The binder lies across a patch of the target where basic loops and an acidic helix sit side by side, with small greasy spots between them. The target is an ABC transporter ATP-binding protein, or possibly one domain of it; proteins of this family use ATP to power transport across membranes. The structures here are computer models, and the binding outcomes are estimates drawn from predicted interface scores; nothing was measured.

Target sequence: MGRRDPLLPATSLHVNRGELLLATGRRQDHRTALALVLSGRMKATGGLITWDGSERIKPRRLASALVDSPGVNEPEQHLSVRDLVTEDLALVPRRYRGALLSNPWLKVNSFEDIAGLWTEQLDPGRRLELLTALALANPRTDLLVVDSPDRHGADESEWLPGLQRLAFDGGRPLAVVATVGALPTSWDGPSAAIGNAAAGDAATGNAAETAELETEVAK
Starting binder sequence: MDDLEKFLDELGKNMDKTDIEVIKMARKIIREEYSKAKNEKERKERNDTIKEQIQEVIERFSVD

On the target, R41, K43, K58 and R61 supplied positive charge, while E76, E87 and D88 supplied negative charge. V72, L91 and I57 offered greasy contact. The starting binder, a 64-residue minibinder, met the acidic side with K24, R27, K28 and R31 from its second helix, and I20 and I23 of that helix rested on L91. D19, in the loop just before it, paired with R41. At the binder's far end, F61 lay against R41, V63 against I57, and D64 formed a salt bridge with K58. Each candidate below was built on the best design so far and compared with it.

### Candidate 1: K24Q/M25Q/E56K

The first candidate changed two neighbors on helix 2 and one residue on helix 3. K24 had formed a salt bridge with the target's D88 and lain against L91. M25 had rested on V72, and E56 had no steady contact with the target.

The predicted effect was strongly negative, and the starting design was kept. The model settled on no reliable placement for this candidate, so no new contacts can be read. One plausible factor is that glutamine, being uncharged, cannot replace lysine's salt bridge to D88, but the three edits were not separated.

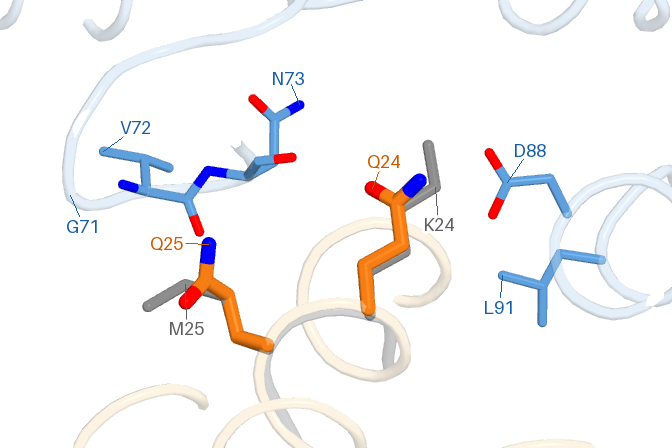
K24Q and M25Q laid onto the earlier design's pose, near target residues V72, D88 and L91, with the old side chains in gray, the new ones in orange and the target's residues in blue. In every panel, a dashed line is a polar contact in that particular model; the text counts only contacts that most of the models share.

### Candidate 2: K28Y/F61W

This candidate placed a larger aromatic residue at each of two separate sites. K28, on helix 2, had lain against the target's E76. F61, on helix 3, had covered R41, and its backbone had hydrogen-bonded to R61.

It was predicted to bind much worse, and neither edit was kept. Again the binder had no dependable modelled position. Tyrosine gives up the positive charge that lysine held beside acidic E76, which may have contributed; the share due to F61W is unknown.

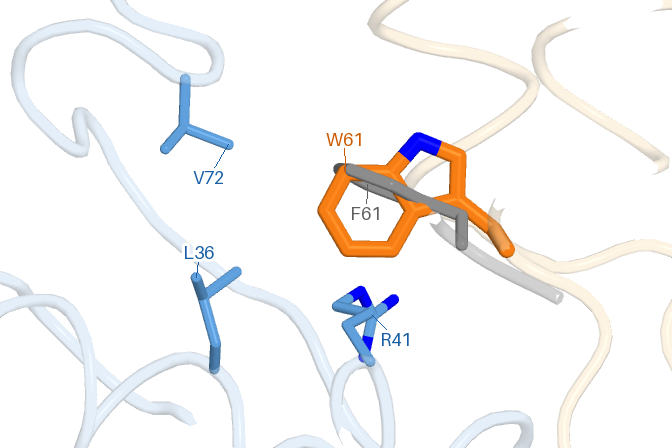
F61W on the binder, with target residues L36, R41 and V72.

### Candidate 3: I20M/M25Y

Both edits fell on helix 2. I20 had rested on the target's L91, and M25 on V72. The candidate offered a longer, more flexible side chain at the first site and a bulky aromatic one at the second.

A large predicted loss followed, so the best design so far did not change. With no trustworthy pose, the contacts cannot explain the result. Tyrosine's extra bulk at position 25 may have been hard to fit, but that is only a guess.

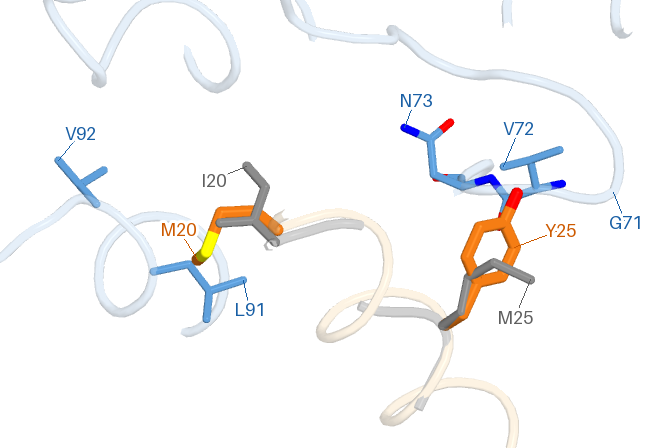
I20M and M25Y laid onto the earlier design's pose, near target residues V72, N73 and L91.

### Candidate 4: K24D/F61V

Here K24, which had bridged to the target's D88 and touched L91, became an acid. F61, which had covered R41 and bonded to R61 through its backbone, became a smaller, non-aromatic residue.

The pair was predicted to be very harmful and was dropped. The complex could not be placed with confidence. Aspartate at position 24 would set negative charge against negative D88, a likely source of repulsion, though the loss of the phenylalanine ring may also have counted.

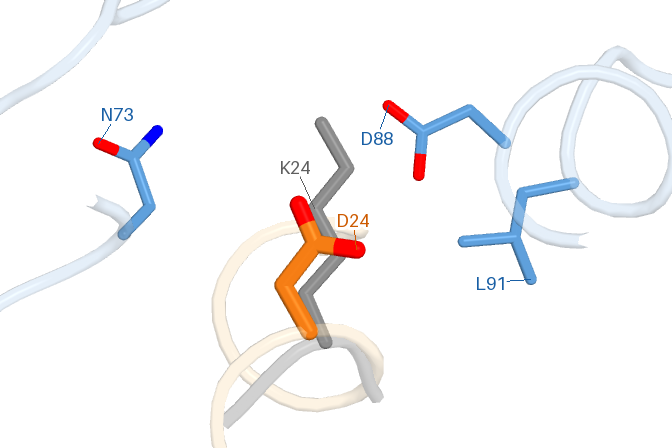
K24D laid onto the earlier design's pose, near target residues N73, D88 and L91.

### Candidate 5: E21V/M25Q

E21, on helix 2, had touched the target's R41 and N73 and hydrogen-bonded to N73. M25, one turn further along, had rested on V72. The candidate made the first greasy and the second polar.

The predicted effect was positive, and both edits were carried forward. V21 still covered R41 but gave up N73, while the side chain of Q25 hydrogen-bonded to the backbone of G71 and V72. F61 now lay on V72, though its backbone bond to R61 was gone. A polar side chain able to bond with exposed backbone probably suits this loop. M25Q had also been part of the first candidate, so its value may depend on what accompanies it.

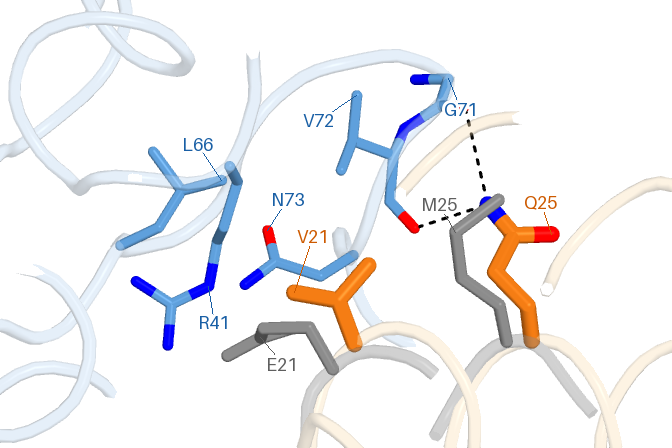
E21V and M25Q on the binder, with target residues R41, G71, V72 and N73.

### Candidate 6: K24E/V63T

K24 still held its salt bridge with the target's D88 and its contact with L91. V63, in the loop near the binder's end, lay among R41, M42, K43 and I57. The edits reversed the charge at the first site and brought a polar hydroxyl to the second.

This candidate was predicted to bind much worse, and the best design so far stood. No firm placement emerged from the model. As with aspartate before it, glutamate would face D88 with like charge, which probably hurt.

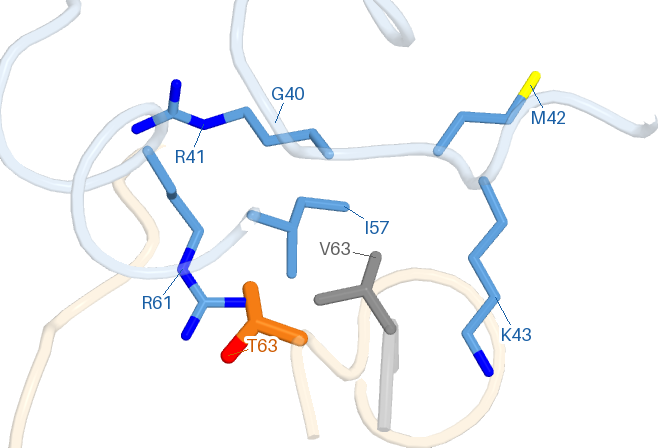
V63T laid onto the earlier design's pose, near target residues R41, M42, K43 and I57.

### Candidate 7: K24R/V63T

The V63T edit appeared again, this time with K24R, which kept the positive charge next to the target's D88. The old contacts were those just described.

There was a predicted loss, plain but smaller than that of the K24E version, and neither edit was adopted. R24 kept the salt bridge with D88 and reached N73, including its backbone, but no longer covered L91. T63 hydrogen-bonded to R61 and stayed on K43 and I57, losing R41 and M42. Since only residue 24 differed between the two candidates, the comparison favors positive charge there. The remaining loss may reflect the thinner cover around position 63.

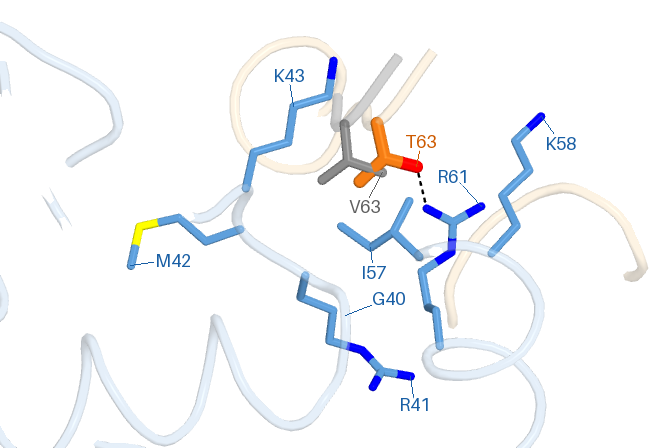
V63T on the binder, with target residues R41, K43, I57 and R61.

### Candidate 8: M15L/D16E/R27F

Two edits fell in the loop before helix 2 and one on the helix itself. M15 had rested on the target's L91, and D16 had no steady contact. R27 had covered E87 and L91 and hydrogen-bonded to the backbone of E87.

This was a predicted gain, and all three edits were carried forward. L15 stayed on L91, and E16 came lightly within reach of P93, R94 and R95. F27 still covered E87 and L91 without the arginine's hydrogen bond, while K24 added a salt bridge with E87. Perhaps removing one positive charge left E87 freer to pair with K24; the edits were not tested apart.

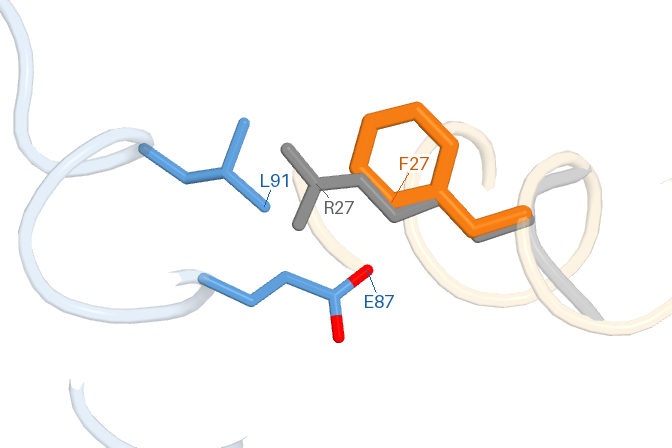
R27F on the binder, with target residues E87 and L91.

### Candidate 9: K6R/K17E

K6, on helix 1, and K17, in the loop before helix 2, had no steady contact with the target. The first edit kept its charge and the second reversed it.

The pair was predicted to be harmless, with no real change in either direction, and was not carried forward. Both new residues remained clear of the target, which probably explains the flat result.

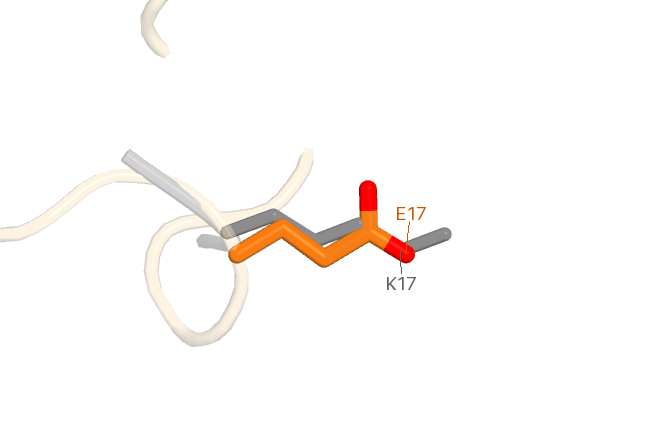
K17E on the binder, with no target residue close enough to be drawn.

### Candidate 10: I20F/K28Q/D64W

I20 had rested on the target's L91, K28 on E76, and D64, at the binder's last position, had held a salt bridge with K58. The edits introduced an aromatic ring, an uncharged polar side chain and a second, larger ring.

It was predicted to bind worse, and the best design so far was retained. F20 still covered L91, and Q28 kept E76 while bonding to the backbone of E74. W64 moved onto R61 and lost the pairing with K58, as an uncharged residue must; that is a likely cost. V21 also shifted from R41 to V72.

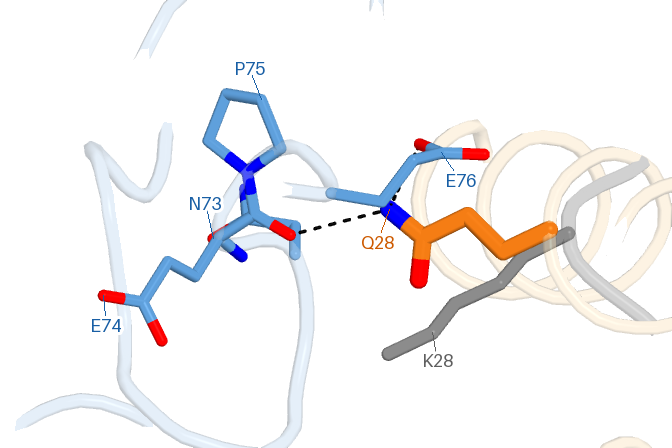
K28Q on the binder, with target residues E74 and E76.

### Candidate 11: K13R/K17E

K17E returned, now beside K13R on helix 1. Neither original lysine had a steady contact with the target.

Predicted binding was essentially unchanged, and the edits were set aside. The new side chains still touched nothing on the target, although E16 now rested on P93. Sites this far from the interface would be expected to matter little.

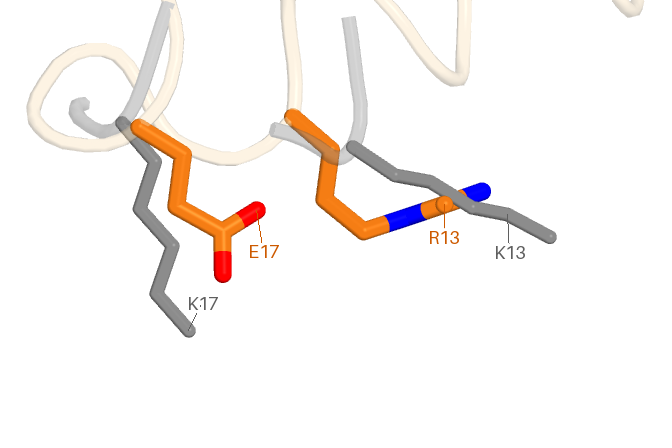
K13R and K17E on the binder, with no target residue close enough to be drawn.

### Candidate 12: E16P/R60E/F61N

E16 had made only light contact with the target's P93, R94 and R95. R60, on helix 3, had hydrogen-bonded to the backbone of G71, and its neighbor F61 had lain on L36 and V72. The edits removed one charge, reversed another and replaced a ring with a small polar group.

The predicted effect was severely negative, and none of the three was kept. The model gave no dependable pose. Asparagine is a poor match for greasy L36 and V72, which may be part of the reason.

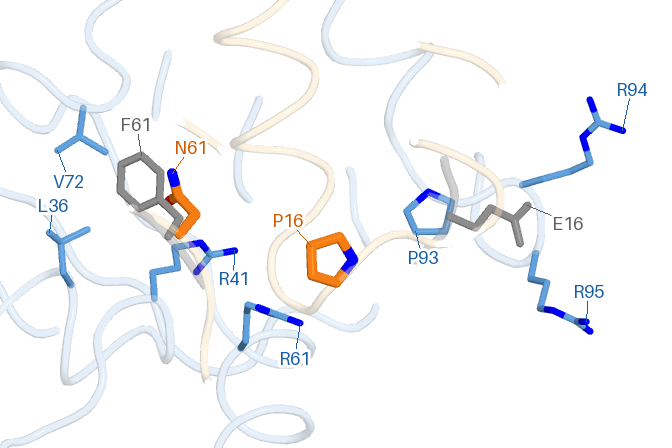
E16P and F61N laid onto the earlier design's pose, near target residues L36, V72, P93 and R95.

### Candidate 13: G12I/I20V

G12, on helix 1, had no steady contact with the target. I20 had rested on L91, and valine is slightly smaller.

The candidate was predicted to bind better, and both edits were carried forward. I12 still touched nothing on the target, and V20 only grazed L91. The gains lay in the loop between them: L15 reached P93, E16 reached L62, and the backbone of K17 hydrogen-bonded to R61. These new contacts are the likelier source of the improvement, but they do not show which edit brought them.

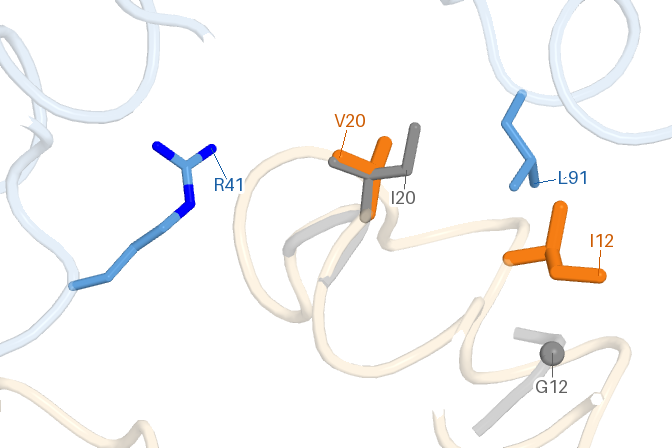
G12I and I20V on the binder, with target residues R41 and L91.

### Candidate 14: F27A/V63Q

F27 had covered the target's E87, and V63 had nestled among R41, M42, K43, I57 and K58. Alanine removed the ring at the first site, and glutamine brought a polar group to the second.

A large predicted loss resulted, and the best design so far was unchanged. A27 only skimmed E87. Q63 kept most of its neighbors and bonded to the backbone of K43, but lost K58. The new loop contacts to P93, L62 and R61 also vanished. Alanine's small size probably left E87 poorly covered, though V63Q may share the blame.

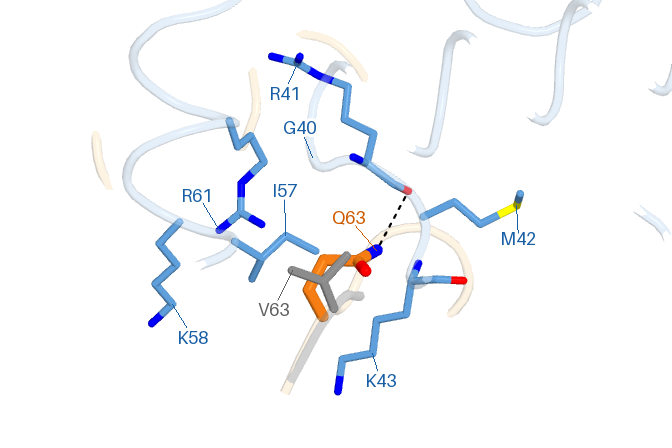
V63Q on the binder, with target residues R41, M42, K43, I57 and K58.

### Candidate 15: V20L/Q25K

V20 had only grazed the target's L91, and the side chain of Q25 had hydrogen-bonded to the backbone of V72. The edits lengthened the first side chain and gave the second a positive charge.

Together they were predicted to be harmful, and neither was adopted. L20 covered L91 more fully, and K25 kept its bond while also resting on V72, so the edited sites do not explain the loss. It may instead come from V21 leaving R41 and K17 losing its backbone bond to R61.

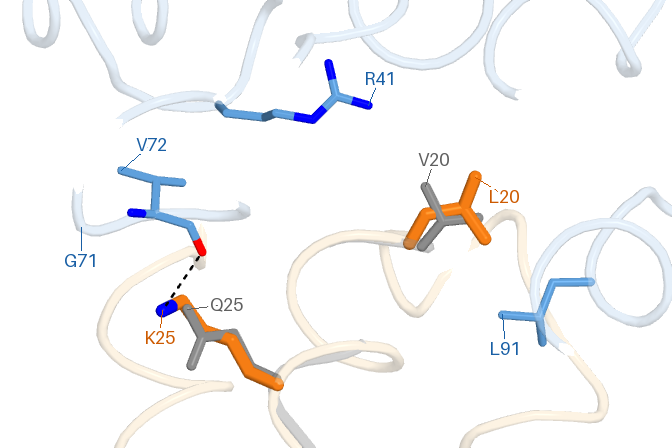
V20L and Q25K on the binder, with target residues V72 and L91.

### The final design

The best design overall was the one reached with G12I/I20V. It also carried E21V/M25Q and M15L/D16E/R27F, and was predicted to bind far better than the starting binder.

Final binder sequence: MDDLEKFLDELIKNLEKTDVVVIKQAFKIIREEYSKAKNEKERKERNDTIKEQIQEVIERFSVD

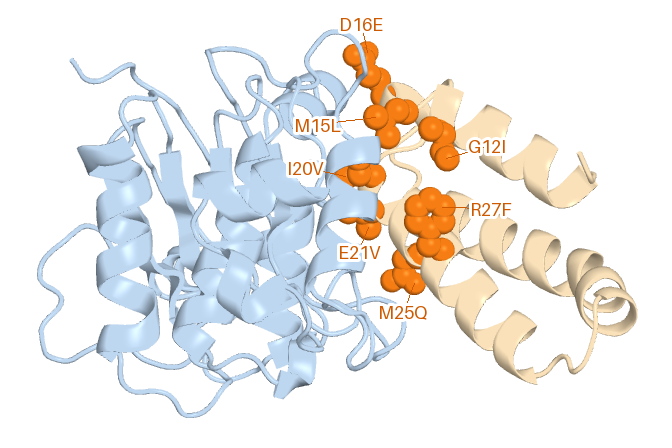
The whole final complex, with the target in pale blue, the binder in pale orange and the side chains that differ from the start as orange spheres.

### What this target wants from a binder

The predictions favor matching charge on both sides of the patch. Facing E76, E87 and D88, the binder needs positive side chains at positions 24, 28 and 31. Position 24 has the clearest evidence: acids there did very badly, and arginine fared better than glutamate in the same setting, though lysine remained in the best design. Facing R41, R95 and K58, acids at D19, E16 and D64 fit well in the final model.

Greasy contact matters between these charges. F61 is best left alone, since tryptophan, valine and asparagine all appeared in candidates that failed badly, always with other edits. V63 likewise looks worth keeping among R41, K43 and I57. At position 27, phenylalanine covered E87 and alanine did not. Position 20 seems to prefer a modest side chain: valine came with a gain, while methionine, phenylalanine and leucine came with losses, none tested alone.

Near V72, glutamine at position 25 can bond to exposed backbone, and valine at 21 can cover R41. Lysines 6 and 13 tolerated arginine. K17 tolerated glutamate too, but was tested before its backbone reached R61. The predictions advise most strongly against acids facing the acidic helix, and against giving up the cover around F61 and V63.